# A minibinder against a Spo0A C-terminal domain, swap by swap

The binder covered a surface made of an exposed loop, rich in aromatic residues and proline, and the acidic face of the helix that follows it. That surface belongs to a Spo0A C-terminal domain-containing protein from Lachnospiraceae. All structures and binding outcomes here were predicted by computer, and none was measured in an experiment.

Target sequence: MYDVRHVLRKAGLRSTYSGYNYLASAVALVLKDQEFYMKNVTSNLYRVVGEQYGVSNMCVEAAIRTMINSYWNQNSNKILSPLLGYPVFDKPTASEFISMLADYIQDHSSR

Starting binder, 89 residues: MDPEEIVRRQEPSDAFVARQFKKALEAGELDDEDFEAYVKALAELFRRYAGNPEYLRALFEVYASKLREHGRDEKVELLRRDLAEFFLR

Predicted starting complex, target first:
């Protein structure tokens, strides 16, 4: 099971969140070249996503952060802890969330 | 460079797991079941970095030092035992 959008739905993210498409694109890019995109998230990752959607890198980051805040306020550790397999006590940052989703997909697509 | 700096500079997801582990220790809520859950998560992380023993030693020391700081030295040996396969190569 290797579809980025499938994993986002499994994690409890909804396509109605304003940053959903940005997050899906960001995770897909990281899966293609994790070192390049995670080395400088603002200049590399969010910029490239922003170019795909005609918006600034700051707009991409803000939308993803807003979505994570909404996700956390509604779901907190009820979905994220079971998905990750360990207790979760506070919300991830945008880069942490993107990185952990990419790791999850890689770990579960090769099994 | 110290272990925490090495881990912090590599991957945000690795930093996130370490932060959750620290919070569990600070809250006094790291029972045996939760400890085993973190060990399983660490094994997955270690497997991803099997070709980088310097990073793996840094990861281990981040968790071991947190256990020592909270008086849980007995769990450091359990952690070393459960992750031993990644240090034998």
């Amino acid at each position: 099971m290797y579809d980025v959008r499938h994993v986002l739905r499994k994690a409890g993210l909804r396509s109605t969140y304003s940053g959903y498409n940005y997050l899906a694109s960001a995770v897909a890019l990281v899966l293609k070249d994790q070192e390049f995109y995670m080395k400088n998230v603002t200049s590399n990752l969010y910029r490239v996503v922003g170019e795909q959607y005609g918006v600034s890198n700051m707009c991409v980051e803000a939308a993803i952060r807003t979505m994570i805040n909404s996700y956390w306020n509604q779901n907190s550790n009820k979905i994220l802890s079971p998905l990750l397999g360990y207790p979760v006590f506070d919300k991830p940052t945008a880069s942490e969330f993107i990185s952990m989703l990419a790791d999850y997909i890689q770990d579960h697509s090769s099994r | 460079m110290d272990p925490e700096e090495i881990v912090r500079r590599q991957e945000p997801s690795d930093a996130f797991v370490a932060r959750q582990f620290k919070k569990a220790l600070e809250a006094g809520e790291l029972d045996d079941e939760d400890f085993e859950a973190y060990v399983k998560a660490l094994a997955e992380l270690f497997r991803r970095y099997a070709g980088n023993p310097e990073y793996l030693r840094a990861l281990f020391e981040v968790y071991a030092s947190k256990l020592r700081e909270h008086g849980r030295d007995e769990k450091v040996e359990l952690l070393r035992r459960d992750l031993a396969e990644f240090f034998l190569r």

The target's loop ran from G85 to P92, and the helix after it presented E96, S99, M100, D103 and D107. The binder's second helix spanned both, with P12, S13 and F16 against the target helix and F16, V17, R19, Q20, K23 and A24 along the loop. Its third helix met target Y86 and P87 at one end and target D103 and D107 at the other.

Every swap below was made in the binder. Each mutant was built from, and compared with, the template, meaning the best design up to that point.

## 1. R19A, Q20R and R48I

With R19A, Q20R and R48I, predicted affinity fell sharply. In the template, binder R19 formed salt bridges with target D90 and E96, and R48 with target D103 and D107. Binder Q20 hydrogen-bonded to the backbone of target F89 and D90. The mutant could not be placed reliably, so its contacts were unknown. Removing arginines from an acidic surface was a plausible cost, but no single swap could be blamed.

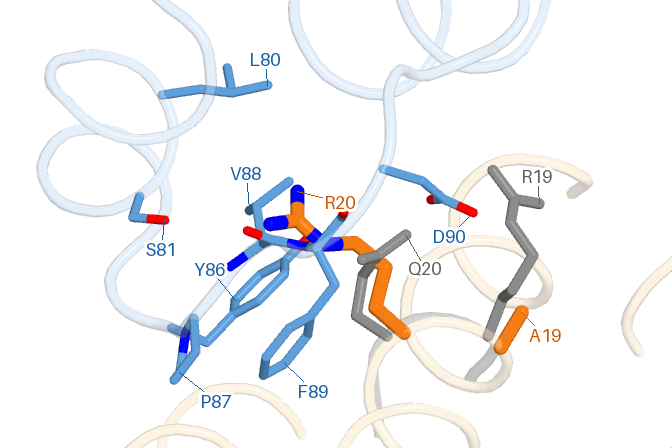
Q20R and R19A laid onto the template's pose near target Y86, V88, F89 and D90, with old side chains gray, new ones orange and target residues blue. Each close-up shows one of several predicted models, with close polar atoms joined by dashes; some don't hold up in repeat predictions, and the text doesn't count them.

## 2. P12I, V17Y and R48K

Computed binding went down steeply for P12I, V17Y and R48K. Binder P12 had nestled against target M38, S95, E96 and S99, whereas isoleucine reached only E96 and S99. Y17 still lay against target Y86, as valine had. K48 kept the positive charge but lost the salt bridges to target D103 and D107, perhaps because lysine lacks arginine's reach and broad hydrogen-bonding head. Binder K23 also lost its bridge to target D90.

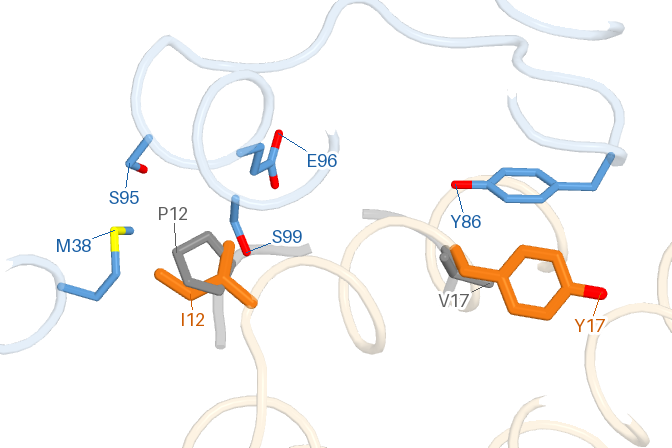
P12I and V17Y with target M38, Y86, S95, E96 and S99.

## 3. P12A, R19G and E44D

P12A, R19G and E44D gave much weaker predicted binding. Alanine at binder position 12 only grazed target E96, and glycine at 19 gave up the salt bridges to target D90 and E96. D44 left a negative charge beside target D107, just as E44 had. Binder F16 also slipped off target Y86. Glycine tends to loosen helices, which may have added to the damage.

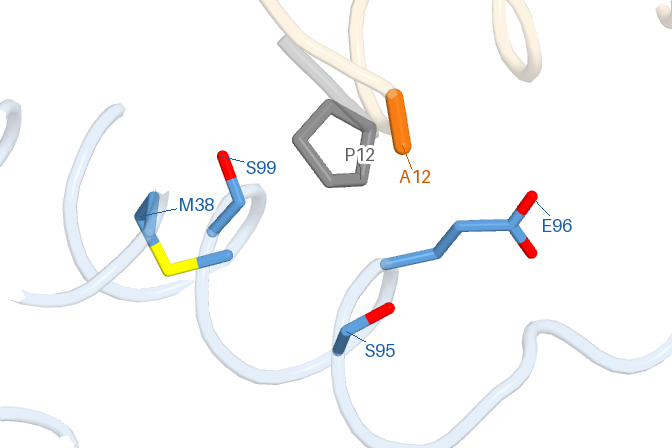
P12A with target M38, S95, E96 and S99.

## 4. E44I

Predicted affinity rose with E44I alone. The glutamate, in the binder's third helix, had sat close to target D107, pairing like charges. Isoleucine made only slight contact with that aspartate, so the gain probably came from relieving repulsion rather than from new packing. This mutant became the template.

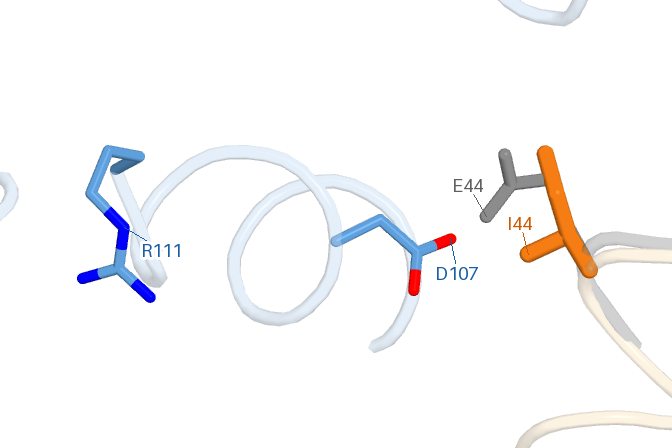
E44I with target D107 and R111.

## 5. M1Q, Y38F and L45A

The combination of M1Q, Y38F and L45A was computed to be favorable. Binder F38 kept the tyrosine's packing against target Y86 and P87 but lost its hydrogen bond to the P87 backbone, so the hydroxyl appeared dispensable. Binder positions 1 and 45 had no lasting contact with the target before or after, while E11 gained a hydrogen bond to target S99. The contacts did not reveal which swap helped, and all three were carried forward.

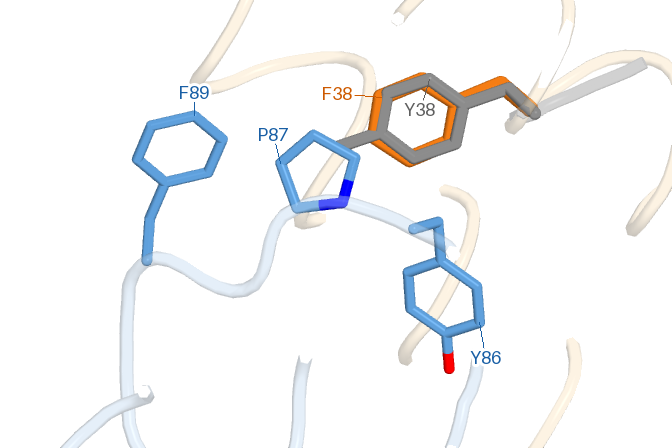
Y38F with target Y86, P87 and F89.

## 6. D2S, V17L and D34A

Computed binding went up with D2S, V17L and D34A. Leucine at binder position 17 rested on target Y86, as valine had, and binder Q20 regained a contact with that ring that the previous step had cost it. A34 only brushed target P87, where the aspartate had packed, and position 2 stayed out of the interface. Leucine and alanine both favor helices, and the binder shed negative charge, so either effect could have contributed. All three swaps joined the template.

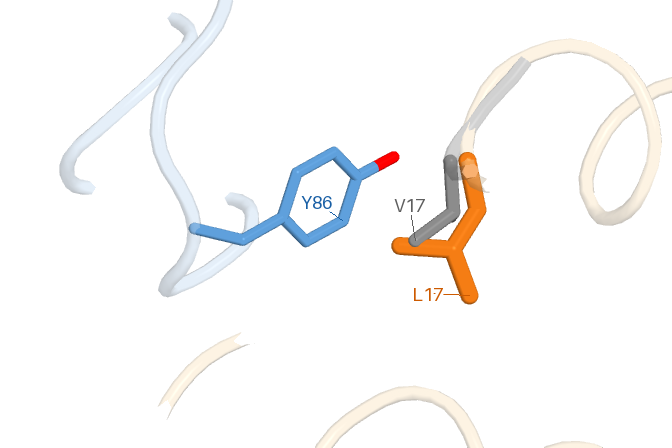
V17L with target Y86.

## 7. E11P, F16L and R48Q

E11P, F16L and R48Q were computed to be strongly unfavorable. Binder F16 had filled a largely nonpolar site among target Y86, V88, P92, E96 and M100, and the smaller leucine reached only P92 and E96. P11 lost the glutamate's hydrogen bonds to target Q34 and S99, and neutral Q48 no longer engaged target D103 or D107. The middle and both ends of the interface gave way together, so their shares could not be separated.

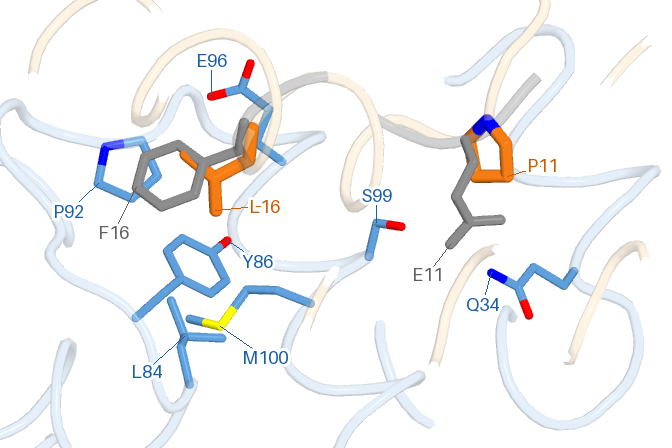
F16L and E11P with target Q34, Y86, P92, E96, S99 and M100.

## 8. F16Y, L17W and Q20T

Predicted binding was far weaker after F16Y, L17W and Q20T, and no trustworthy complex emerged. The old contacts offered only possible reasons. Tyrosine would put a hydroxyl into the site near target P92 and M100, tryptophan might crowd target Y86, and threonine was probably too short to reach the backbone of target F89 and D90.

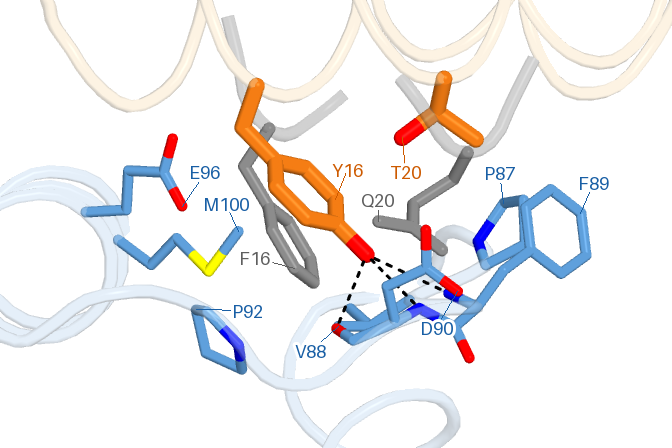
F16Y and Q20T with target V88, F89, D90, P92, E96 and M100.

## 9. A37S

A37S left predicted affinity essentially unchanged. Serine, in the binder's third helix, sat against target Y86 just as alanine had, and its hydroxyl found no hydrogen-bonding partner on the target. Either small residue seemed to fit, and the template kept alanine.

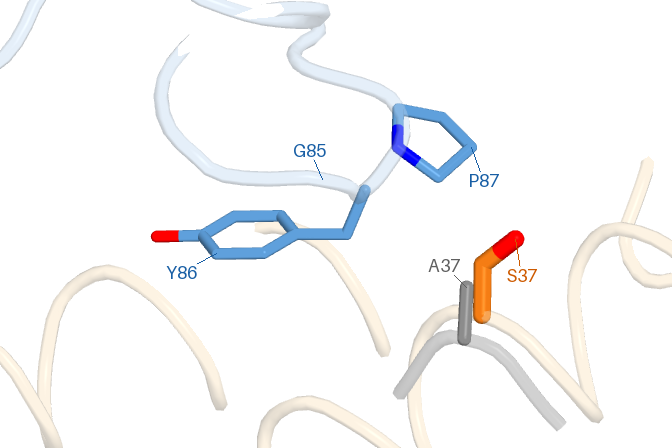
A37S with target G85, Y86 and P87.

## 10. F16H, R19A and Q20E

A large drop in computed binding followed F16H, R19A and Q20E. The mutant's position on the target was too uncertain to read contacts from. Histidine offered a smaller, more polar ring to the site that binder F16 had filled. The other swaps removed a positive charge and added a negative one near target D90, which probably made a poor match for this acidic region.

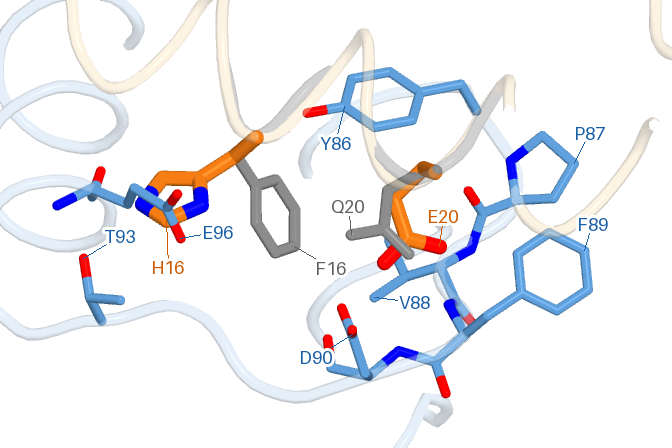
F16H and Q20E laid onto the template's pose near target Y86, V88, F89, D90 and E96.

## 11. E11P

On its own, E11P lowered predicted affinity. Binder E11, in the loop before the second helix, had hydrogen-bonded to target Q34 and S99, and proline merely skimmed them. The swap also removed a negative charge near target D103, yet that did not compensate. The hydrogen bonds apparently outweighed the repulsion, although proline's rigid backbone may also have mattered.

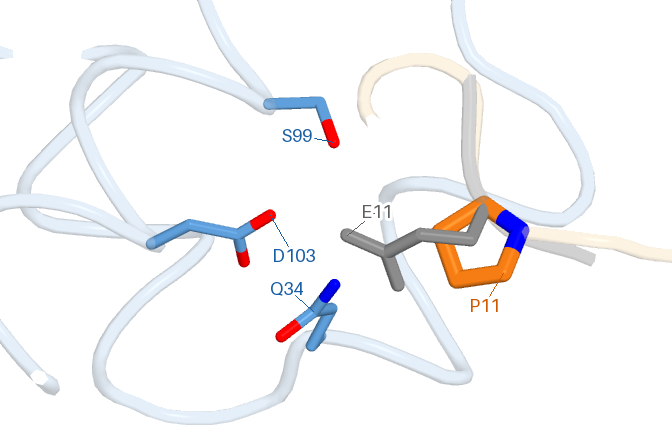
E11P with target Q34, S99 and D103.

## 12. A15R

A15R was computed to be unfavorable. Binder A15 lay lightly against target E96, so an arginine might have been expected to form a salt bridge. It made no stable contact at all, and binder E11 lost its hydrogen bond to target S99. The long side chain may have disturbed how the second helix was seated.

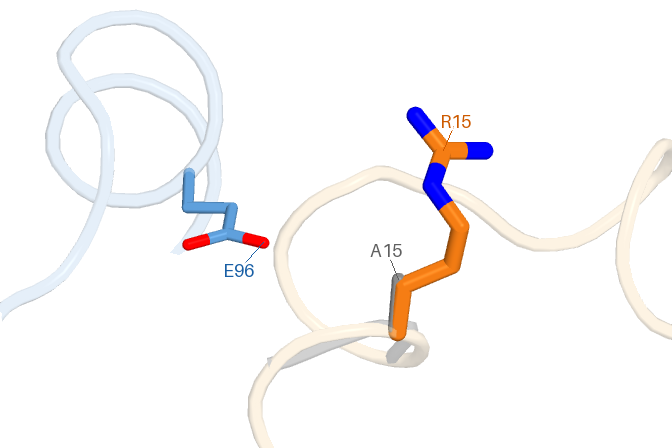
A15R with target E96.

## 13. E11R, L17S and Q20E

Predicted binding weakened with E11R, L17S and Q20E. Binder R11 formed a salt bridge with target D103 but gave up the hydrogen bonds to target Q34 and S99. S17 still touched target Y86, though serine has little nonpolar surface to offer. E20 kept the bonds to the target loop's backbone, but lost the one to the D90 side chain and placed a like charge beside it. The new salt bridge evidently did not cover the combined costs.

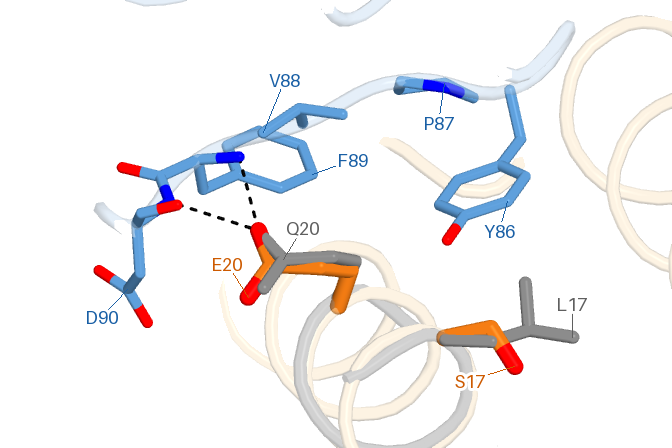
Q20E and L17S with target Y86, P87, V88, F89 and D90.

## 14. P12N, A15N and I44R

For P12N, A15N and I44R, computed binding went down. Binder N15 gained a hydrogen bond to target E96, and R44 gained a salt bridge to target D107 and a hydrogen bond to the backbone of target L84. However, N12 made only glancing contacts where proline had fitted closely, and binder E11 traded its bonds to target Q34 and S99 for a backbone bond to target S95. Those losses may have masked a useful R44, which was never tested alone.

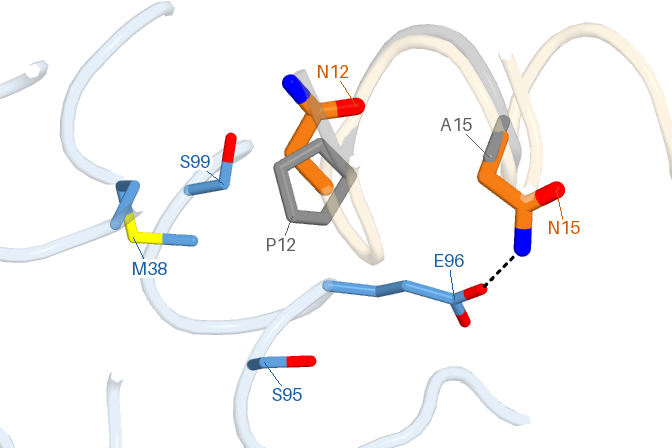
P12N and A15N with target M38, S95, E96 and S99.

## 15. A34V

Computed binding held about level with A34V. Valine at binder position 34 pressed more fully against target P87 than alanine had, but binder A37 lost its contact with target Y86. One contact may simply have replaced another, and alanine stayed in the template.

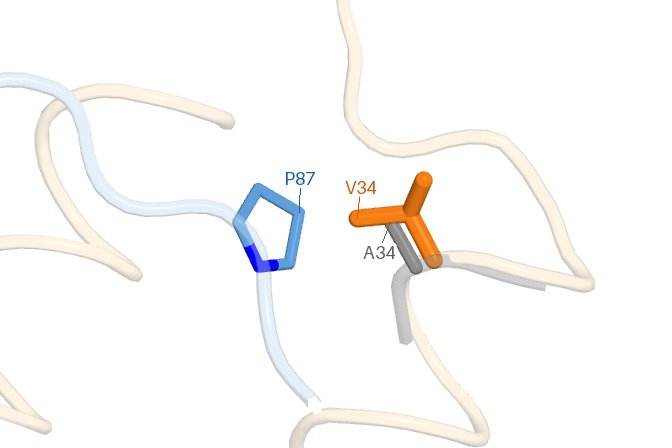
A34V with target P87.

## 16. E11P, A15V and N52D

Predicted affinity fell with E11P, A15V and N52D. Binder P11 again lacked the hydrogen bonds to target Q34 and S99. V15 touched target E96 as lightly as alanine had, and position 52 remained clear of the target. Since E11P had been unfavorable alone, it could account for the result.

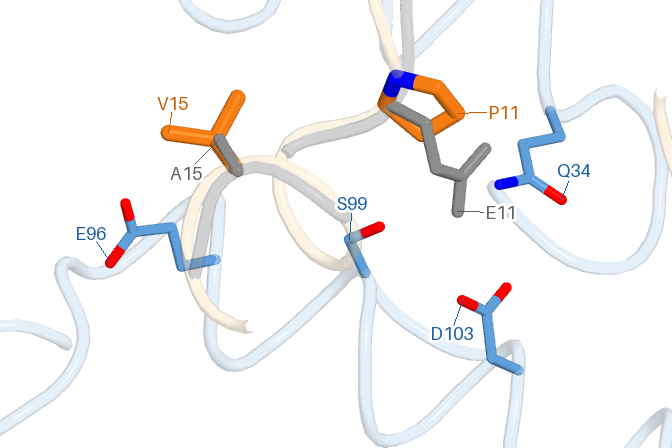
E11P and A15V with target Q34, E96, S99 and D103.

## 17. R19I

The single swap R19I made predicted binding much weaker. Binder R19 had bridged target D90 and E96, linking the loop to the helix, whereas uncharged isoleucine only grazed D90. Binder P12 also drew away from target M38 and S95, and new packing by binder F16, Q20 and A27 did not compensate. The salt bridges thus appeared central, consistent with the large falls in the mutants carrying R19A or R19G.

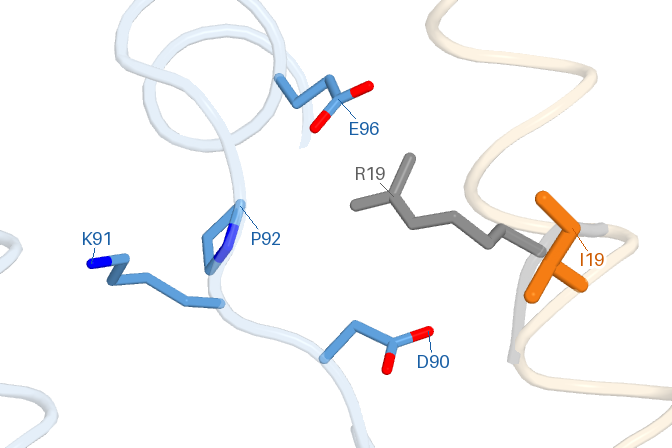
R19I with target D90, K91, P92 and E96.

## The best design

The best design was mutant 6, carrying M1Q, D2S, V17L, D34A, Y38F, E44I and L45A. Its predicted binding was far stronger than that of the starting binder, and its interface was modelled with confidence.

Final sequence: QSPEEIVRRQEPSDAFLARQFKKALEAGELDDEAFEAFVKALAIAFRRYAGNPEYLRALFEVYASKLREHGRDEKVELLRRDLAEFFLR

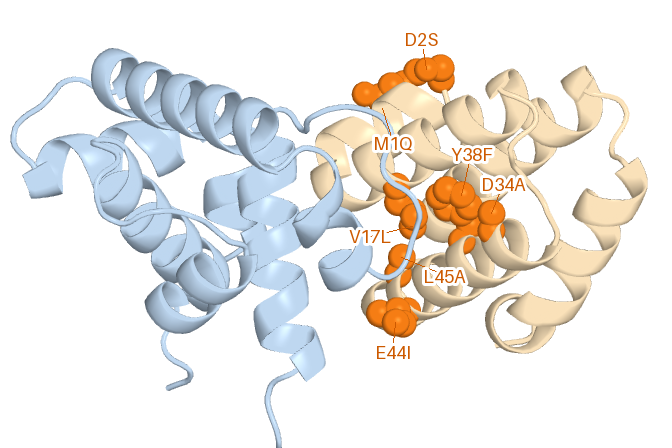
The whole final complex, with the target pale blue, the binder pale orange and the side chains that differ from the start as orange spheres.

## What this target wants from a binder

The predictions favored a nonpolar center held in place by well-positioned polar groups. Binder F16 filled the site between the target's loop and M100, while L17, F38 and small residues at 37 and 41 surrounded target Y86. Arginine at binder position 19, bridging target D90 and E96, had the clearest support from a single swap.

The predictions also favored keeping binder P12 against the target helix, Q20 against the loop backbone and R48 beside target D103 and D107, although these, like F16, were only ever changed alongside other residues. Binder S13 and K23 supplied further polar contacts but were never varied. Binder positions 34 and 37 tolerated modest changes.

The swaps to avoid were those that removed the R19 salt bridges, put proline at binder position 11 or put arginine at 15. Charge had to be judged site by site: the predictions preferred isoleucine to glutamate at binder position 44, next to target D107, yet favored keeping E11 near target D103, probably for its hydrogen bonds to target Q34 and S99.